Mutations in a nanobody directed at a Flavobacterium T9SS sorting domain

A methionine, flanked by valines in a largely nonpolar strand, marked the middle of the site on the target, a T9SS type A sorting domain-containing protein from Flavobacterium. All structures and effects reported here came from a structural model and remain plausible but unverified predictions.

Target sequence: MAALGVQDFEFSNYFNVYPNPVHDVLTISAKETIEISSISIYNTIGQLVMVIPNAKNIKTVDVSGLAPGNYFIKTHTDKGTANTKFIKN

Starting nanobody: DVQLVESGGGLVQPGGSLRLSCAASGRTVSDYAMGWFRQAPGKEREFVVAIALDRIFRDAVSLEGRFTISRDNAKNTVYLQINSLRPEDTAVYYCASSDYVIVTGLSVRTTFDYWGQGTLVTVSS

This is the structural model for those sequences.
């Protein structure tokens, strides 16, 4: 029996990123056991500003290299893609 | 014990093409950011191109399209195809690896952790 009726919006609700706003290190937590494959961060005009190609065991992301502003973090998993907004100070 | 070994450098004539190889061990090339840098005599090392996942990262200097990065996951190898070679492309070319890529404006800001010993490309004038 497949439990796959999940939409991107529903997957995004399974992920929380904190602190928000963040200064240096962003923590990613998930409500379920979901395997993260990669992480991509985009600015508000859709430009890719950071890629972590292998995020299998990642719980934190060092964002100290990003300029202050608003960002979207996309968490790619074997069950879907989560898209979460955060503010970098 | 990450090792990156470049090969394929040599003497070429202007207008020619060359493919450089970077054989990796200790890291699977599809799991990391892989990049090419070059250093001409008396110049600072400069970024050429990088690949992470399916994304290719270039700075403004490489916008002419003469430098193409690719990888062969079965051989755990990254390639740099250099076309339309010019005398100013003479440099030692280095392969490098990082856990991530950060881009600021048109520039890659990532500090690469591991480096090969380099392969010399000489374009006769």
């Amino acid at each position: 029996m497949a439990a796959l009726g999940v939409q991107d919006f529903e997957f995004s609700n399974y992920f929380n990123v904190y602190p928000n706003p963040v200064h240096d290190v962003l923590t990613i937590s998930a409500k379920e056991t979901i395997e993260i494959s990669s992480i991509s961060i985009y600015n508000t005009i859709g430009q890719l500003v950071m890629v972590i190609p292998n995020a299998k065991n990642i719980k934190t992301v060092d964002v100290s290299g990003l300029a202050p502003g608003n960002y979207f973090i996309k968490t790619h998993t074997d069950k879907g893609t989560a898209n979460t907004k955060f503010i970098k100070n | 014990d990450v090792q990156l070994v470049e090969s394929g450098g040599g003497l070429v004539q202007p207008g020619g093409s060359l493919r450089l190889s970077c054989a990796a061990s200790g890291r699977t090339v599809s799991d990391y950011a892989m990049g090419w840098f070059r250093q001409a005599p008396g110049k600072e090392r400069e970024f050429v191109v990088a690949i992470a996942l399916d994304r290719i990262f270039r700075d403004a200097v490489s916008l002419e399209g003469r430098f193409t990065i690719s990888r062969d996951n079965a051989k755990n190898t990254v390639y740099l195809q250099i076309n339309s070679l010019r005398p100013e492309d003479t440099a030692v070319y280095y392969c490098a690896s990082s856990d991530y890529v950060i881009v600021t404006g048109l520039s890659v800001r990532t500090t690469f952790d591991y480096w090969g010993q380099g392969t010399l490309v000489t374009v006769s004038s």

Residues were numbered sequentially along each chain, without an antibody numbering scheme. The target's strand ran from Val49 through Met50 and Val51 to Ile52, with Ser38 in another strand and Leu48, Pro53, Asn54, Gly65 and Leu66 in loops. Binder Val101 and Val103, in CDR3, formed backbone hydrogen bonds with target Val51 and Val49, respectively. Mutations always refer to the binder. Each trial was compared with the parent sequence, the best design up to that point, which changed only where stated.

Carrying D31S and A33E in CDR1, the binder was predicted to bind far more weakly than the parent sequence. Asp31 had rested against target Asn54 and Ala33 had grazed Pro53, but the variant could not be placed reliably. A glutamate may have fitted poorly beside the nonpolar proline, although neither mutation was tested alone.

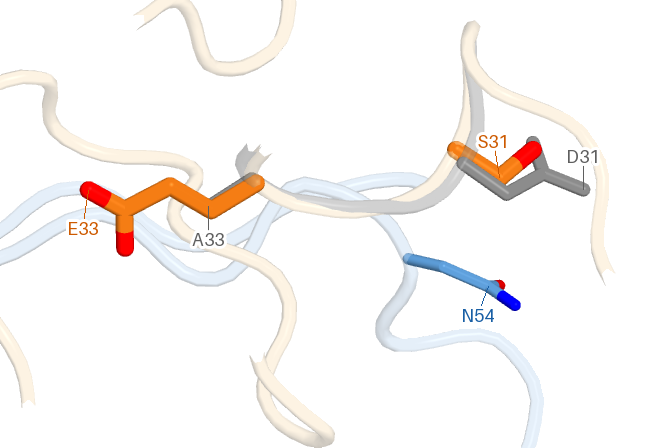
D31S and A33E overlaid on the parent pose near Asn54, with old side chains gray, new ones orange and target residues blue. Throughout, dashed lines are the polar contacts of just the one model drawn; the text counts only contacts that most of the models share.

With A52D in CDR2, predicted binding fell sharply. Ala52 had lain against target Val51 and Pro53, and the aspartate variant had no dependable pose. Burying a charge against these nonpolar residues was probably costly.

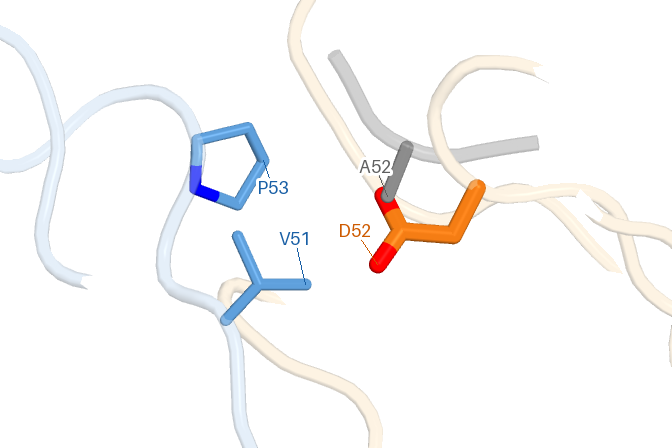
A52D beside target Val51 and Pro53.

F57H, also in CDR2, was modeled next and appeared to impair binding. Phe57 had packed against target Leu48 and Val51, whereas histidine only brushed them. The smaller, more polar ring presumably covered this hydrophobic patch less well.

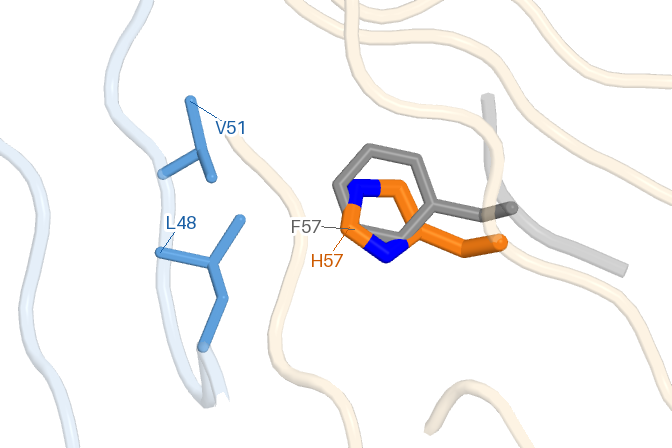
F57H beside target Leu48 and Val51.

L53I was evaluated in the same loop, and the prediction was unfavorable. Isoleucine kept leucine's contacts with target Val51 and Pro53 but lost Ser38. Because the two are isomers, side-chain shape was the likely cause.

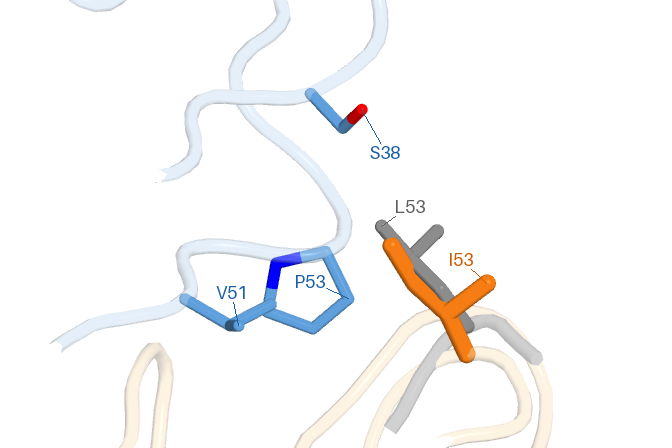
L53I with target Ser38, Val51 and Pro53.

With A52G and the CDR3 mutation R109Y, the modeled interaction was much weaker than the parent's. No credible pose emerged. Glycine removed the methyl group that had met target Val51 and Pro53, while tyrosine replaced an arginine that had skimmed Gly65. Either could have been responsible.

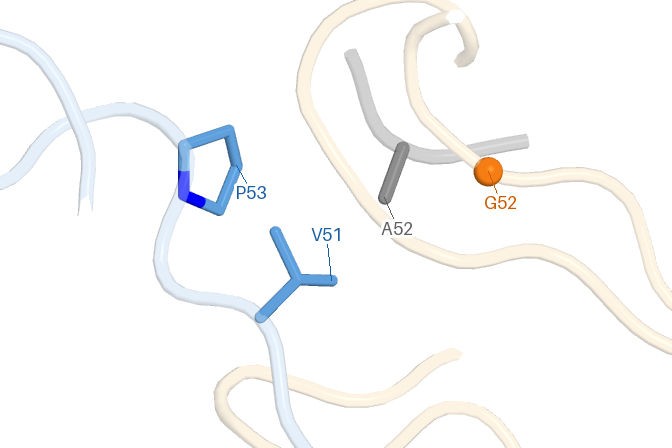
A52G beside target Val51 and Pro53.

Under L53G and V103P, expected binding dropped steeply, and the complex was not modeled with confidence. Glycine removed the side chain touching target Ser38, Val51 and Pro53. Proline lacks an amide hydrogen and may have disrupted the backbone pairing with target Val49.

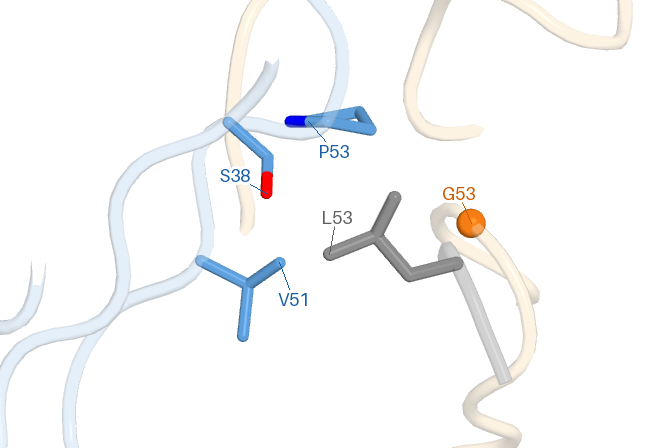
L53G with target Ser38, Val51 and Pro53.

The model of A52V indicated enhanced binding, and this variant became the parent sequence. Like alanine, valine sat against target Val51 and Pro53, where its extra methyl groups probably filled space better. Binder Val101 gained packing on target Val51, while Leu53 gave up Ser38 and Val51, suggesting that those leucine contacts were dispensable.

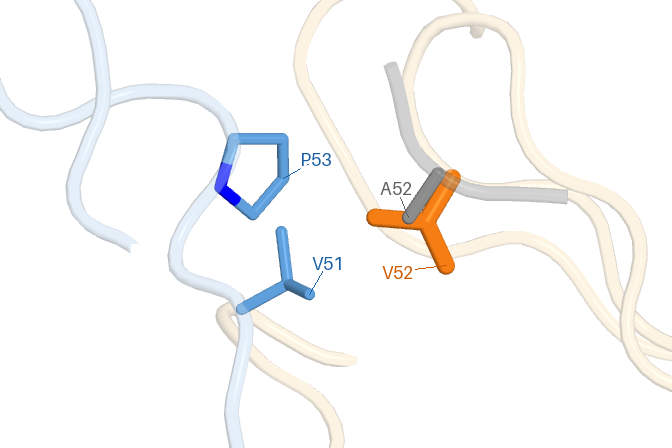
A52V beside target Val51 and Pro53.

F57I and V101F were assessed together, and the prediction was strongly unfavorable. Ile57 made no stable contact where phenylalanine had met target Leu48. Phe101 kept the backbone hydrogen bond to target Val51 but lost valine's packing there. Both losses may have contributed.

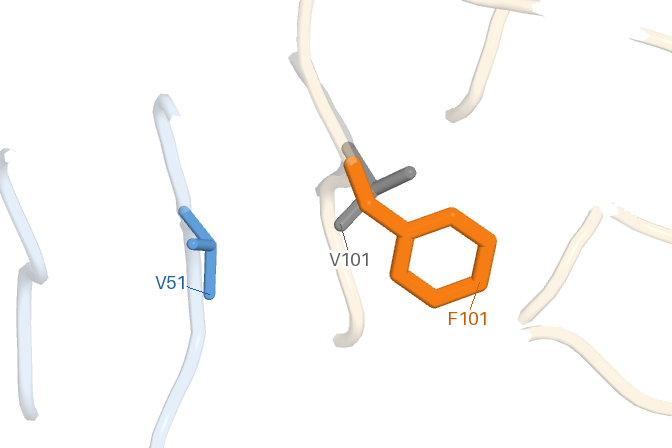
V101F beside target Val51.

Bearing A33D and I102V, the binder had a far weaker predicted interaction and no trustworthy pose. Aspartate introduced a charge near target Pro53, as glutamate had earlier. Valine shortened a CDR3 side chain that had reached target Met50 and Gly65. Their effects could not be separated.

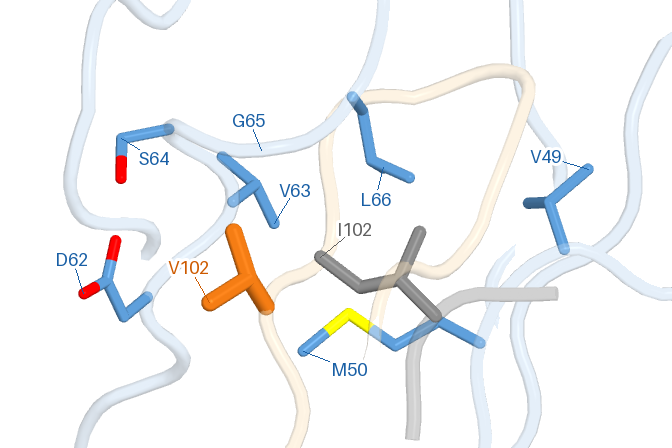
I102V overlaid on the parent pose near target Met50, Gly65 and Leu66.

With Y32Q in CDR1 and L53N, computed binding went down. Tyr32 had lightly touched target Pro53 and Asn54, while glutamine touched only Pro53. Asn53 still packed on Pro53, though an amide probably suited that ring less than leucine did. Binder Ile102 also lost contact with Met50.

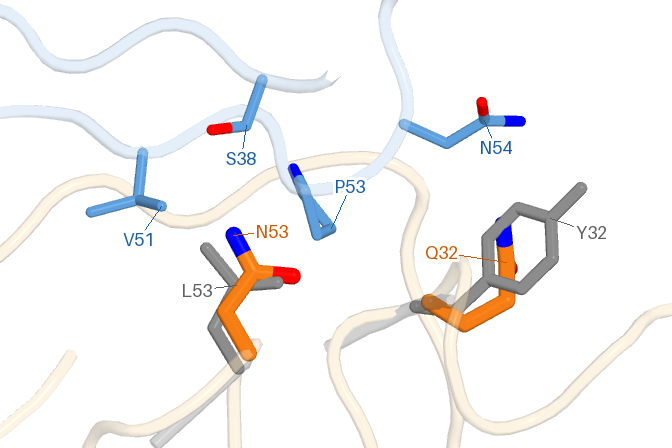
Y32Q and L53N near target Pro53 and Asn54.

Modeling of Y100I in CDR3 pointed to impaired binding. Isoleucine still contacted target Met50 and Ile52, and binder Tyr32 gained packing on Asn54, so the contacts did not explain the decline. A broad aromatic ring may have covered the methionine better.

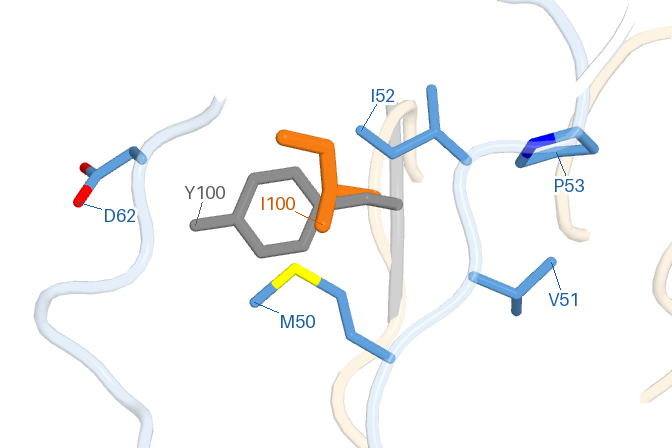
Y100I beside target Met50 and Ile52.

D31V was evaluated, and its predicted effect was roughly neutral. Valine rested on target Asn54 as aspartate had, suggesting that this contact did not need a charge. The mutation was not retained.

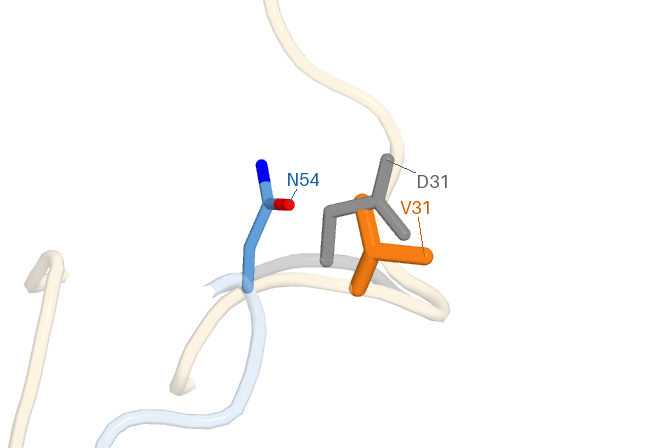
D31V beside target Asn54.

Carrying L53D, the binder was expected to bind much more weakly than the parent. Leucine had packed on target Pro53, and the variant lacked a reliable pose. As at position 52, a carboxylate seemed ill suited to this nonpolar surface.

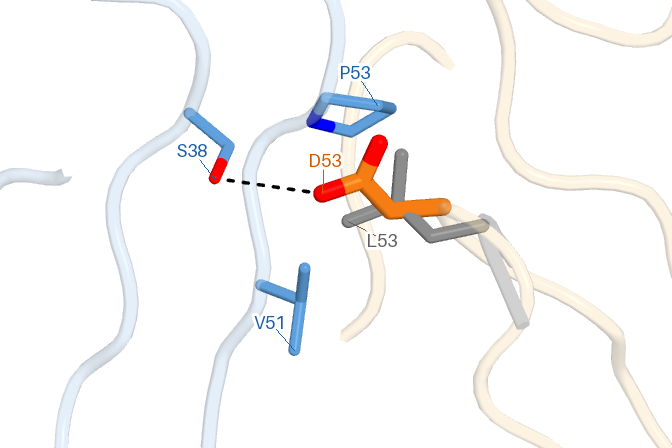
L53D with target Ser38, Val51 and Pro53.

With D31S and Y100F, predicted binding rose, and both entered the parent sequence. Phe100 kept the ring against target Met50 and Ile52, where the hydroxyl was apparently unnecessary. Ser31 only grazed Pro53 and Asn54, while binder Tyr32 gained packing on Asn54. Neither mutation could be credited alone, but this tolerance of serine made A33E the likelier cause of the first trial's result.

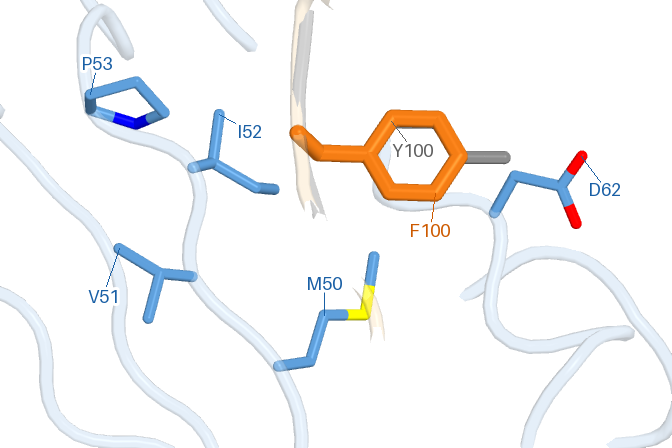
Y100F beside target Met50 and Ile52.

V101R was modeled and appeared to impair binding severely. Valine had both hydrogen-bonded through its backbone to target Val51 and packed against it, whereas the arginine variant could not be positioned with confidence. A long, charged side chain probably fitted poorly against this hydrophobic strand.

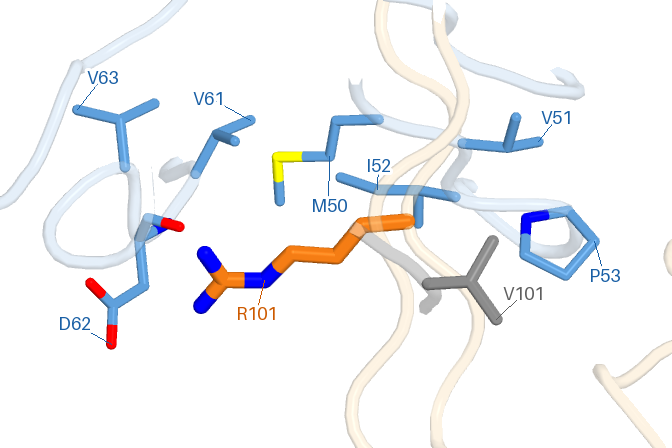
V101R overlaid on the parent pose near target Met50, Val51 and Ile52.

For V101L with I102R, the prediction was unfavorable. Leu101 preserved the backbone bond to target Val51 but not the packing. Arg102 gave up Met50, hydrogen-bonded to the backbone of Gly65 and lay against Gly65 and Leu66. These loop contacts apparently did not offset the losses along the strand.

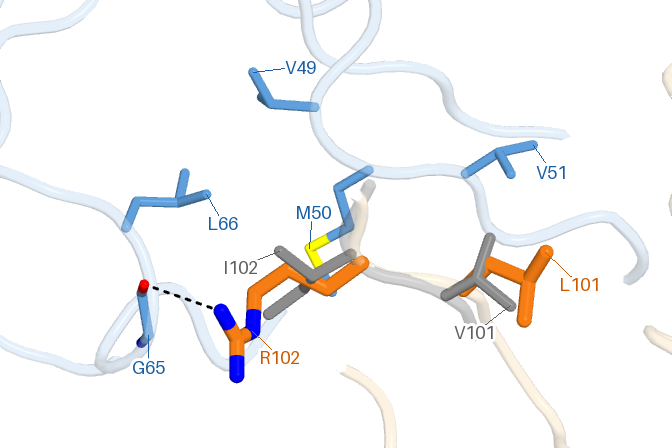
V101L and I102R near target Met50, Val51, Gly65 and Leu66.

With L53W and the CDR3 mutation D99S, the modeled interaction was far weaker than the parent's, and no convincing pose was found. Tryptophan may have been too bulky for leucine's place against target Pro53. Asp99 had only brushed Ile52 and Pro53, but could have supported the loop's shape.

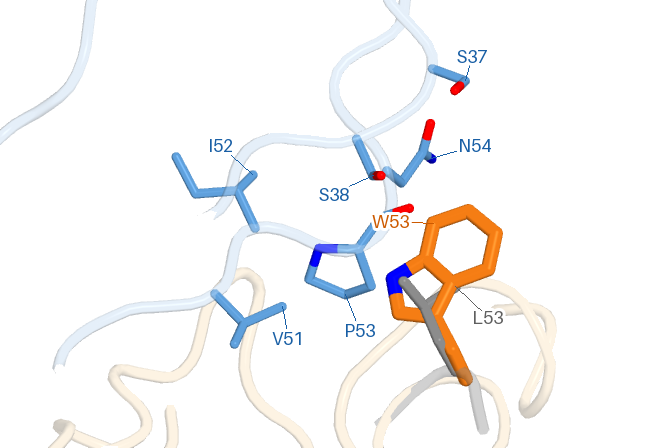
L53W overlaid on the parent pose near target Ser38, Val51 and Pro53.

On introducing F57Y and the CDR3 mutation T110N, computed binding went up, and both were carried forward. Tyr57 lightly touched target Leu48 and Val51, where phenylalanine had packed on Leu48. Position 110 made no lasting target contact before or after. Binder Arg55 lost its hydrogen bond to Tyr42 and its packing on Leu48, and Ile102 lost Met50. The contacts therefore did not account for the gain.

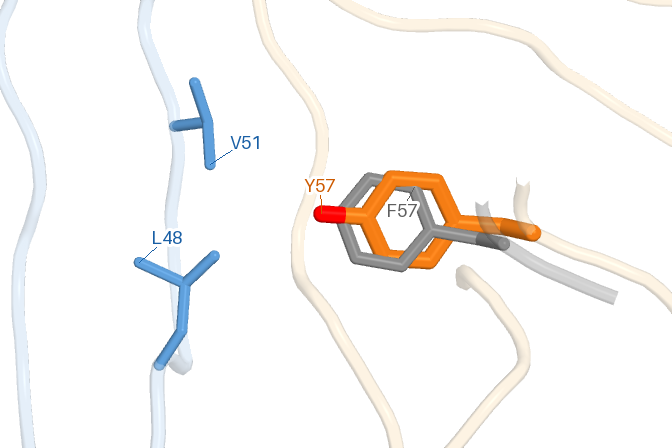
F57Y beside target Leu48 and Val51.

V101Y and I102L were evaluated together, with a strongly unfavorable prediction. Tyr101 kept the backbone bond to target Val51 but lost the packing, as phenylalanine and leucine had. Leu102 reached Met50 as well as Gly65, but binder Arg109 lost its hydrogen bond to the Gly65 backbone. Excess bulk at 101 was a plausible, unisolated cause.

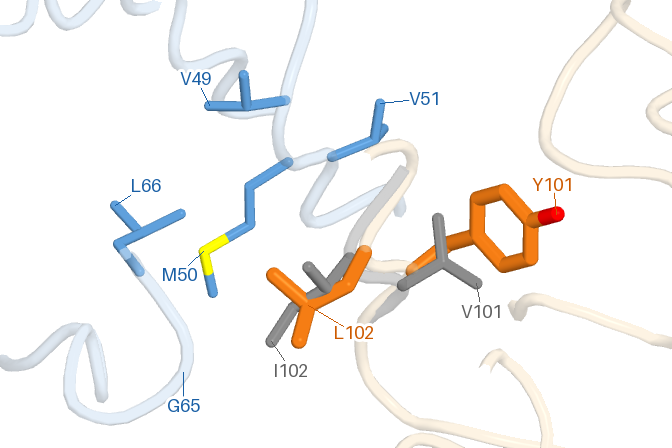
V101Y and I102L near target Met50, Val51 and Gly65.

The best design carried D31S, A52V, F57Y, Y100F and T110N. It had a confidently modeled interface and was predicted to bind far better than the starting nanobody.

Final sequence: DVQLVESGGGLVQPGGSLRLSCAASGRTVSSYAMGWFRQAPGKEREFVVAIVLDRIYRDAVSLEGRFTISRDNAKNTVYLQINSLRPEDTAVYYCASSDFVIVTGLSVRNTFDYWGQGTLVTVSS

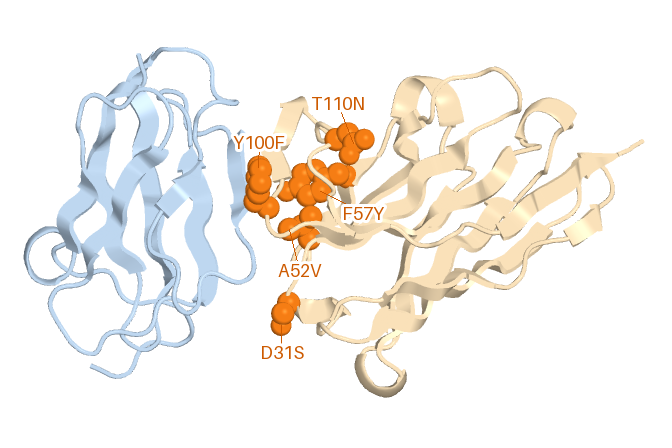
The final complex, with the target pale blue, the binder pale orange and the mutated side chains as orange spheres.

Overall, the predictions favored a binder that paired its CDR3 backbone with the target strand and covered it with closely fitting nonpolar side chains. Binder Val101 and Val103 supplied the pairing with target Val51 and Val49, and Val103 also packed on Leu48 and Val49. An aromatic ring at 100 suited Met50 and Ile52, valine at 52 suited Val51 and Pro53, and leucine at 53 suited Pro53. At the edges, binder Tyr32 hydrogen-bonded to Asn54, Ile102 rested on Gly65, and Arg109 hydrogen-bonded to that glycine's backbone. Position 57 did best with tyrosine or phenylalanine, while 31 was permissive.

The predictions argued against aspartate at 52 or 53, arginine at 101, histidine at 57, and isoleucine at 53 or 100. Less certainly, because they were tested only in pairs, they also disfavored acidic residues at 33, glycine at 52 or 53, tryptophan at 53, proline at 103, and leucine or aromatic residues in place of the compact valine at 101.